Reshaping a minibinder against a flavin reductase-like protein

The starting design is a 68-residue minibinder that lays its N-terminal loop and two helices against a flavin reductase like domain-containing protein from Alphaproteobacteria. All structures described here are computed, as is every judgement of whether a change helps, harms or preserves binding; nothing is measured.

Target sequence: MQISLYNTGENHYYIEESVLGGNFSEKDFKECLSHYSTGITVVSTSDSNGELYALTVNSFTSVSLKPPLVLFCLNKSSRSLGAFLESDSFAVTILDYSQHNIAKSFSSSNPDKWDGINYVLGATGSPIILPNLSFMECEKFTDYEAGDHYIIIGKVIHLDVAKADKKNPLIYFRGAYHHSPQPV

Starting binder sequence: MRREYRYSIDDPRFQQYIQWRIQRYKDGDVSGRYAIESTLYYLMEGDEEGRAEVYDIMRREAGWSEDD

Predicted complex (target, then binder):
């Protein structure tokens, strides 16, 4: 619905697509989301030929305890999309602050990004970045198409647990990497 | 349905993983038993010589004791 108003001594406003649920830009949406701090993870998988894929995401979160489920969101434009959708498994590597360059490396579409990267293949064939704060090996539980992304849900079948008192996580907040959170 | 990827003890990438586990134990991040079990998880099944070598590496390089 679109309405045009003449100024007869009052301010004029066009009511355009705002009838469809609000008037904000993509930039406004991203700015709003940027105030929600996240960790940074590398999600990874392998295809049937043994080719390795990984992406840095800030969309990782927990879903369920019984069964133990986690998720992340994957842009449909990603070169890794096919691999994550077709594979039966993936791994999640939780990075520390010193690994911000690794996080940047896996944010791009560099096909040779595994050279010089220390990793091990997990029991499912998905690469796990070393070192790390923690990691999870996941069996793919399901996926959902959602707008310009897929939601990919994994069941955690193996994980690494370590004491957190000496750990300094890589944090994403307002479009920048941060570290050294303080307890309140 | 998950794939079963396992390593021989001599695999260079697995040796890097073992060194990472040793360092986690030395840093106090995990117990020695946990470091060993986490390492053995990726070792080829039935490789008793490889299994013994993981224990020997932990004793020799990390100072681990079976008293844990």
């Amino acid at each position: 619905m679109q309405i045009s108003l003449y100024n007869t001594g009052e301010n004029h406003y066009y009511i355009e697509e705002s009838v469809l649920g609000g008037n904000f830009s993509e930039k406004d949406f991203k700015e709003c989301l940027s105030h929600y701090s996240t960790g940074i993870t590398v999600v990874s998988t392998s295809d049937s030929n043994g080719e390795l894929y990984a992406l840095t995401v800030n969309s990782f979160t927990s879903v369920s305890l019984k069964p133990p489920l986690v998720l992340f969101c994957l842009n449909k434009s990603s070169r890794s999309l096919g691999a994550f959708l077709e594979s039966d498994s993936f791994a999640v590597t939780i990075l520390d602050y010193s690994q911000h360059n690794i996080a940047k490396s896996f944010s791009s579409s560099n096909p040779d990004k595994w050279d010089g990267i220390n990793y091990v293949l997990g029991a499912t064939g998905s690469p796990i970045i070393l070192p790390n704060l923690s990691f999870m090996e996941c069996e793919k539980f399901t996926d959902y198409e959602a707008g310009d992304h897929y939601i990919i849900i994994g069941k955690v079948i193996h994980l690494d647990v370590a004491k957190a008192d000496k750990k300094n996580p890589l944090i994403y907040f307002r479009g920048a990497y941060h570290h050294s959170p303080q307890p309140v | 349905m998950r794939r079963e990827y396992r390593y021989s003890i001599d695999d260079p990438r697995f040796q890097q993983y073992i060194q990472w586990r040793i360092q986690r134990y030395k840093d106090g991040d995990v117990s020695g038993r946990y470091a060993i079990e986490s390492t053995l998880y990726y070792l080829m099944e039935g490789d008793e010589e490889g299994r013994a070598e993981v224990y020997d590496i932990m004793r020799r390089e990390a100072g681990w004791s079976e008293d844990d």

The binder's N-terminal loop runs beside a target strand and the turn that follows it. Binder Y5 makes a main-chain hydrogen bond with target A123, while binder Y7 rests on V120 and hydrogen bonds to the backbone of L121. From helix 1, R13 reaches target Y119, and Y17 and W20 cover a largely nonpolar patch formed by V120, L130, P131 and F135. Further along, binder R21 and R24 both form salt bridges with target D160, and in the next loop binder D29 pairs with target K167. Helix 2 sets Y34 against target D160 and V161, Y41 against A123 and H158, and Y42 against G122, A123 and E137.

Each trial makes one or more replacements in the parent sequence, meaning the best design so far, and is compared with that parent.

1. Y5→L/R21→K in the binder is predicted to weaken binding to the target greatly. The variant finds no reliable placement, so only the old contacts can guide us. Y5 lies across the target's A123–G125 turn, and R21 pairs with D160. Leucine offers less flat surface than tyrosine, while lysine keeps the charge on a different head group, but this trial cannot separate their effects. The starting design remains the parent.

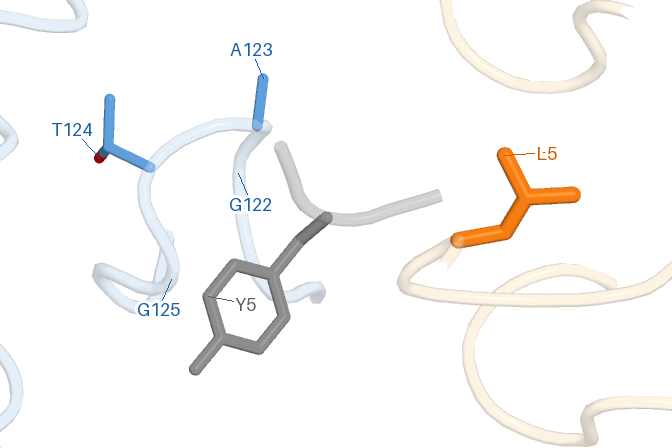
Binder Y5→L beside target G122, A123, T124 and G125, with the variant overlaid on the parent's pose, the old side chain gray, the new one orange and target residues blue. These views use one predicted model apiece and draw its polar contacts as dashes; some don't hold up in repeat predictions, and the text doesn't count them.

2. The R3→E/R21→A variant's predicted affinity sinks far below that of the parent sequence, and its position on the target is uncertain. R3 only grazes target A123, whereas R21 has a salt bridge to D160 that alanine cannot make. Losing that bridge is a plausible cause, although the charge reversal at position 3 may contribute. Neither replacement is kept.

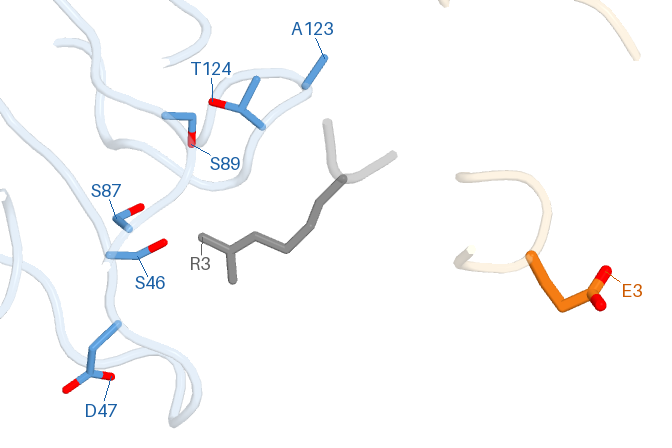
Binder R3→E, overlaid on the parent's pose, with target S46, D47, S87, S89, A123 and T124.

3. As a result of R2→K/W20→E, much of the predicted affinity is lost, and no convincing complex emerges. R2 merely brushes target T124, but W20 lies against L130, P131, N132 and F135. A carboxylate would shed water there with little to compensate it, so I suspect position 20, though it is not tested alone. The parent is unchanged.

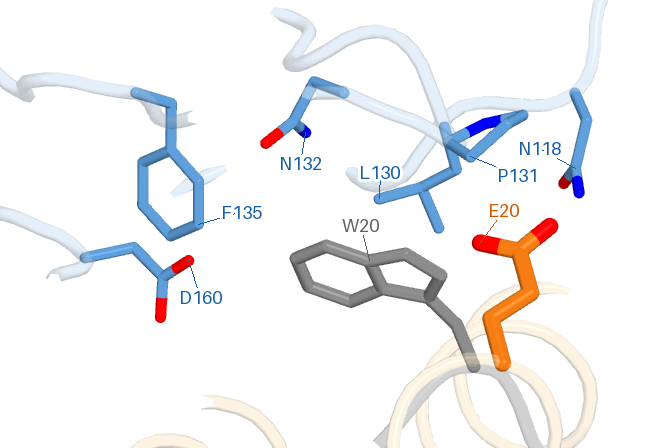
Binder W20→E, overlaid on the parent's pose, with target N118, L130, P131, N132, F135 and D160.

4. Modelled binding after R3→L/R21→N/R24→T/Y42→T deteriorates severely, again without a dependable pose. R3 contributes little contact, but the other replacements remove both positive partners of target D160, along with the ring that covers G122 and A123 and hydrogen bonds to E137. Short polar side chains probably cannot span the same distances. With so much altered, no single replacement can be blamed, and all are dropped.

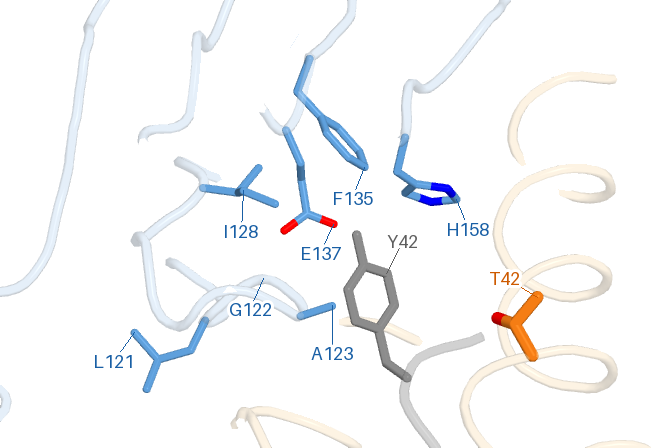
Binder Y42→T, overlaid on the parent's pose, with target L121, G122, A123, I128, F135, E137 and H158.

5. Binding after R2→L/Q16→L/W20→F/R21→K is predicted to be stronger. L2 settles against target D88, T124 and E139, and L16 against N118, where their predecessors made only glancing contact. F20 keeps a ring on L130 and P131, though it gives up N132 and F135, and K21 preserves the salt bridge to D160. Elsewhere, binder R13 and R24 gain hydrogen bonds, while Y5 loosens on the turn and D27 loses its bond to target K166.

The added packing may explain the gain, but the credit belongs to the group. Since lysine is accepted at position 21 here, suspicion for trial 1 shifts toward Y5→L. This variant becomes the parent sequence.

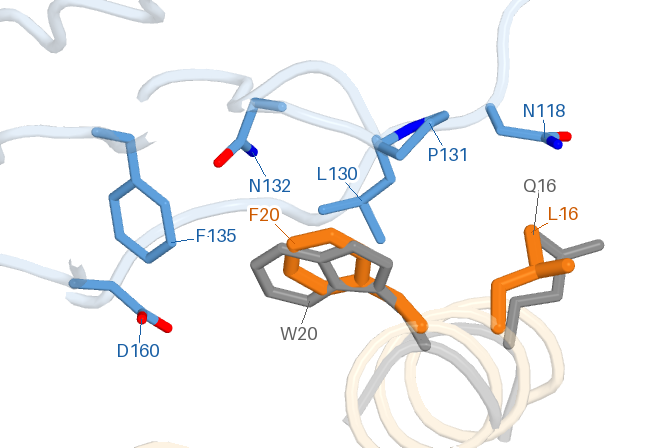
Binder W20→F and Q16→L with target N118, L130, P131, N132, F135 and D160.

6. Y7→W in the binder weakens predicted binding. Tryptophan retains both the contact with target V120 and the hydrogen bond to the L121 backbone, and it adds packing against L121. Nearby, binder Y5 recovers T124 and G125 while L2 slips off T124. These contacts do not explain the decline, although the larger ring may sit less comfortably beside the strand. Tyrosine stays.

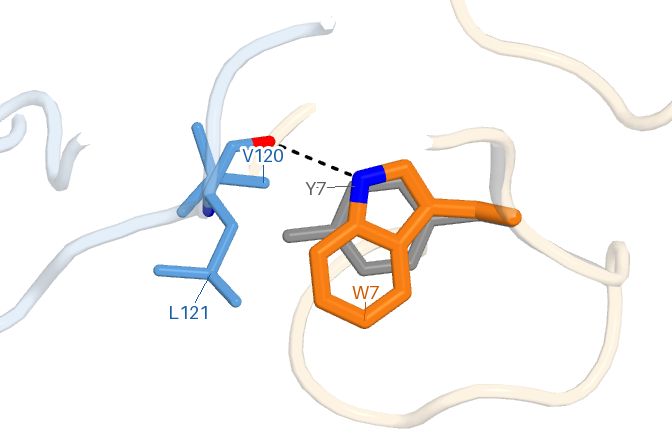
Binder Y7→W with target V120 and L121.

7. The K21→F variant's affinity is expected to fall far below the parent's, and the binder no longer docks convincingly. This replacement comes alone, so the effect belongs to position 21. Phenylalanine removes the salt bridge and brings a nonpolar ring toward the carboxylate of target D160. Together with the alanine and asparagine variants, this suggests that the site needs a long, positively charged side chain. K21 is retained.

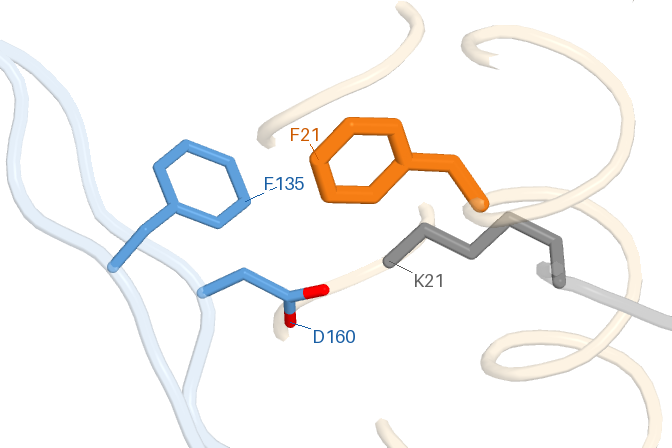
Binder K21→F with target F135 and D160.

8. As a result of L2→M, predicted affinity is essentially neither gained nor lost. Methionine lies against target T124 and E139 as leucine does, but lets go of D88. Both side chains are flexible, nonpolar and similar in size, and either seems adequate at this edge of the interface. The parent keeps leucine.

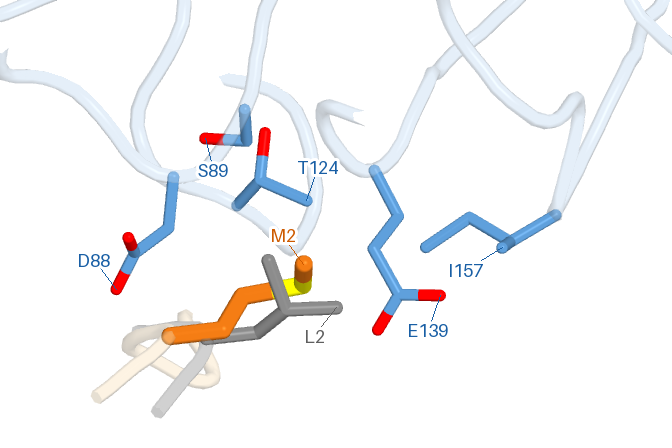
Binder L2→M with target D88, S89, T124, E139 and I157.

9. Computed binding after R3→K/L16→K/F20→Q/W64→F worsens sharply, leaving no trustworthy arrangement to inspect. In the parent, R3 rests on target T124, L16 on N118, and F20 on L130 and P131, while W64 makes no lasting contact. Putting polar residues at both 16 and 20 strips nonpolar surface from the binding face of helix 1. That echoes trial 3, though neither trial isolates position 20. The variant is set aside.

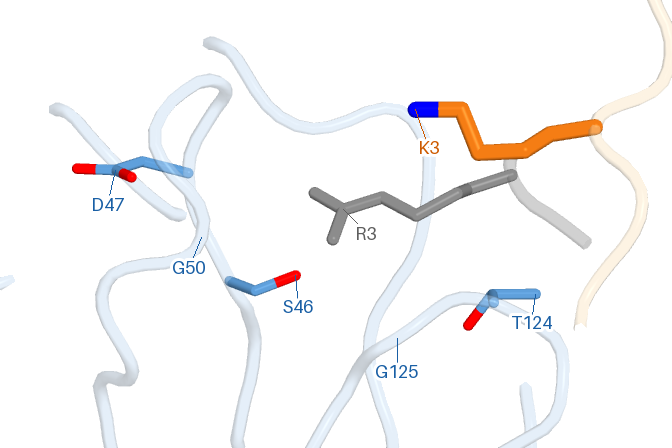
Binder R3→K, overlaid on the parent's pose, with target S46, D47, G50, T124 and G125.

10. Binding after L16→K/T39→L is weaker in the prediction. Where leucine sits against target N118, lysine only skims N118, Y119 and L130. Binder R13 also loses its hydrogen bond to the Y119 backbone, and Y42 loses contact with F135. Position 39 has no persistent target contact with either side chain, so poorer packing at 16 is the more direct explanation, although an effect of L39 on the binder's fold remains possible. Neither is carried forward.

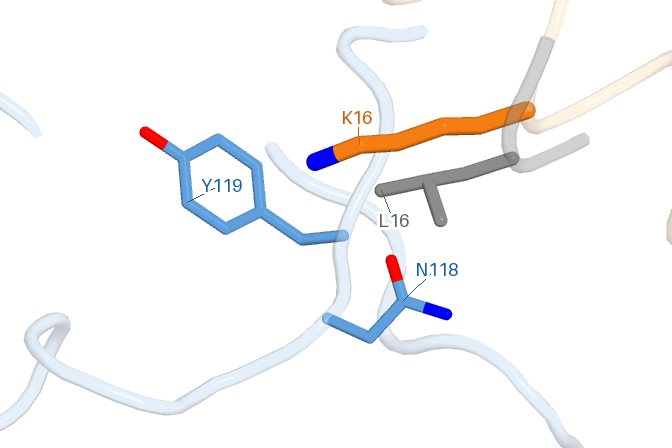
Binder L16→K with target N118 and Y119.

11. Y5→W in the binder leaves predicted binding about as it is. Tryptophan lies on target L121 and A123 just as tyrosine does, and the main-chain hydrogen bond with A123 survives; binder L2 loses touch with T124. The turn appears to accept either broad aromatic face, with no evident benefit from the larger one. Y5 remains.

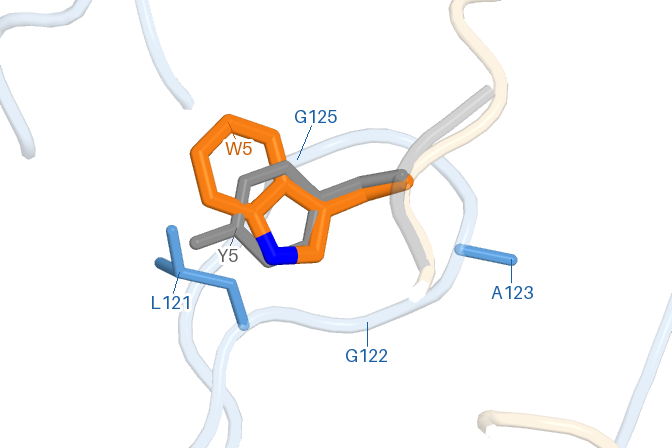
Binder Y5→W with target L121, G122, A123 and G125.

12. The R13→W variant's modelled affinity drops far below that of the parent sequence, with no well-defined binding mode. Arginine lies along target Y119 and hydrogen bonds to both its backbone and its side chain. Tryptophan offers surface for packing, but it is rigid and has only a ring NH to donate, so it probably cannot reproduce that arrangement. R13 stays.

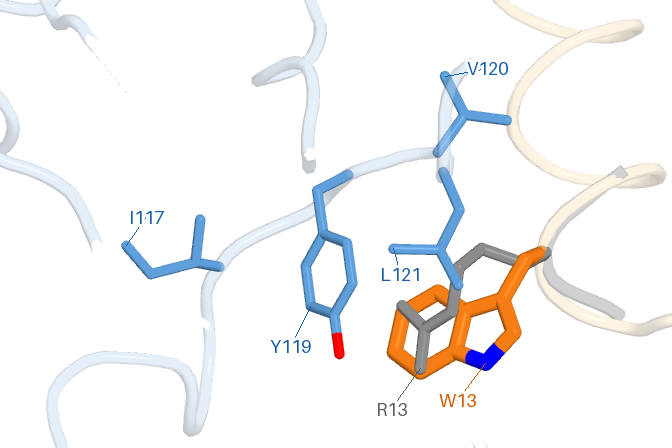
Binder R13→W, overlaid on the parent's pose, with target I117, Y119, V120 and L121.

13. As a result of R24→Q, predicted affinity is gained. This is surprising, because arginine hydrogen bonds to target N132 and L133, pairs with D160 and rests on A162, whereas glutamine makes only light contact in that area. Meanwhile binder F20 gains contact with N132, S38 forms a hydrogen bond to D160, and L2 leaves T124. Perhaps the smaller residue lets the helices seat better while K21 supplies the positive charge, but the contacts alone do not settle it. Q24 enters the parent sequence.

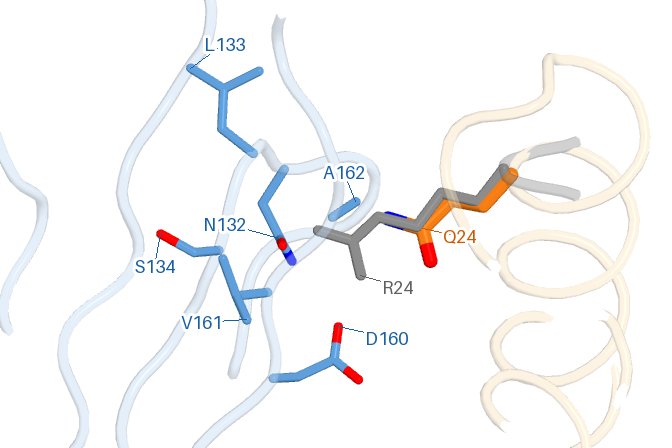
Binder R24→Q with target N132, L133, S134, D160, V161 and A162.

14. Modelled binding of the target after Y7→H/Y34→E improves. Histidine keeps the V120 contact and the hydrogen bond to the L121 backbone, and adds packing on L121. E34 gives up tyrosine's bond to the target V161 backbone and makes no stable contact of its own. Binder R13 moves its backbone hydrogen bond from target Y119 to I117 and leaves V120.

Tryptophan makes the same contacts as histidine at position 7 yet fares worse, so ring size may matter more than the added packing. Glutamate could also contribute, since neither replacement is tested alone. Both are carried forward.

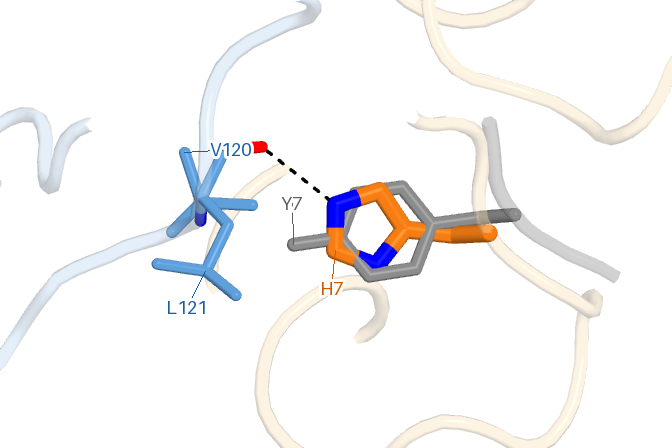
Binder Y7→H with target V120 and L121.

15. Binding after R3→Y/E4→M/Y17→F/Y42→K is predicted to be much weaker. Y3 loses arginine's hydrogen bond to target S46, while M4, like the glutamate before it, only grazes A123. F17 preserves the packing on V120, L130 and F135. K42 forms a salt bridge with E137 but abandons tyrosine's contacts with G122, A123 and F135. The new charge pair probably does not make up for the missing ring, though position 3 may share the blame. The parent stands.

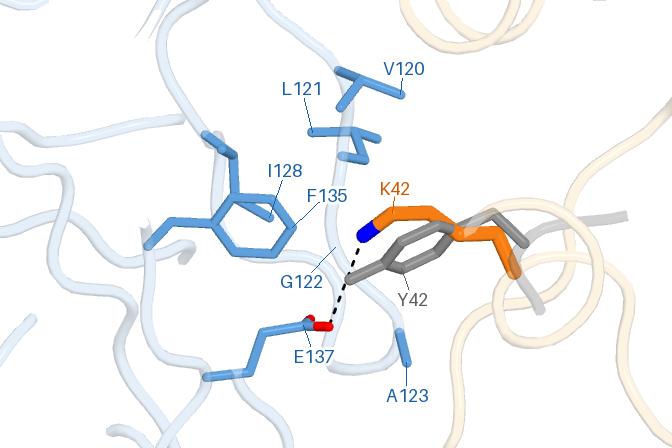
Binder Y42→K with target V120, L121, G122, A123, I128, F135 and E137.

The best design overall comes from trial 14 and carries R2→L/Y7→H/Q16→L/W20→F/R21→K/R24→Q/Y34→E. It is predicted to bind far better than the starting design, and its interface is modelled with confidence.

Final binder sequence: MLREYRHSIDDPRFQLYIQFKIQQYKDGDVSGREAIESTLYYLMEGDEEGRAEVYDIMRREAGWSEDD

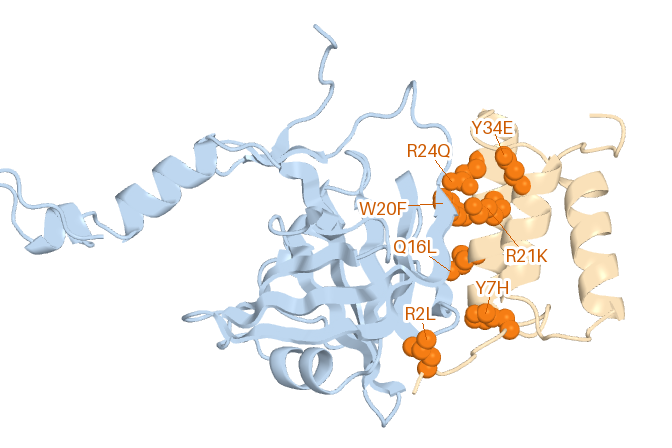
The final complex, with the target pale blue, the binder pale orange and the side chains that differ from the start shown as orange spheres.

Against this target, the predictions favor an aromatic surface held in place by well-positioned polar groups. Along target V120–G125, they favor tyrosine or tryptophan at binder position 5 and histidine or tyrosine at 7, with hydrogen bonds to the target backbone. Rings at binder 17 and 20 cover the patch around L130, P131 and F135, and Y42 combines packing with a hydrogen bond to E137. At the margins, leucine suits position 16, and leucine or methionine suits position 2.

The clearest polar preferences are arginine at binder 13, beside target I117 and Y119, and lysine or arginine at 21, facing D160. Position 24 does better with glutamine than with another positive charge for that aspartate. Binder D27 and D29 pair with target K167 in the final model, but are never varied.

The predictions argue most directly against tryptophan at 7 or 13 and phenylalanine at 21. On the less certain evidence of combined replacements, they also disfavor leucine at 5, lysine at 16, a polar or charged residue at 20, a short neutral residue at 21, and removal of the ring at 42.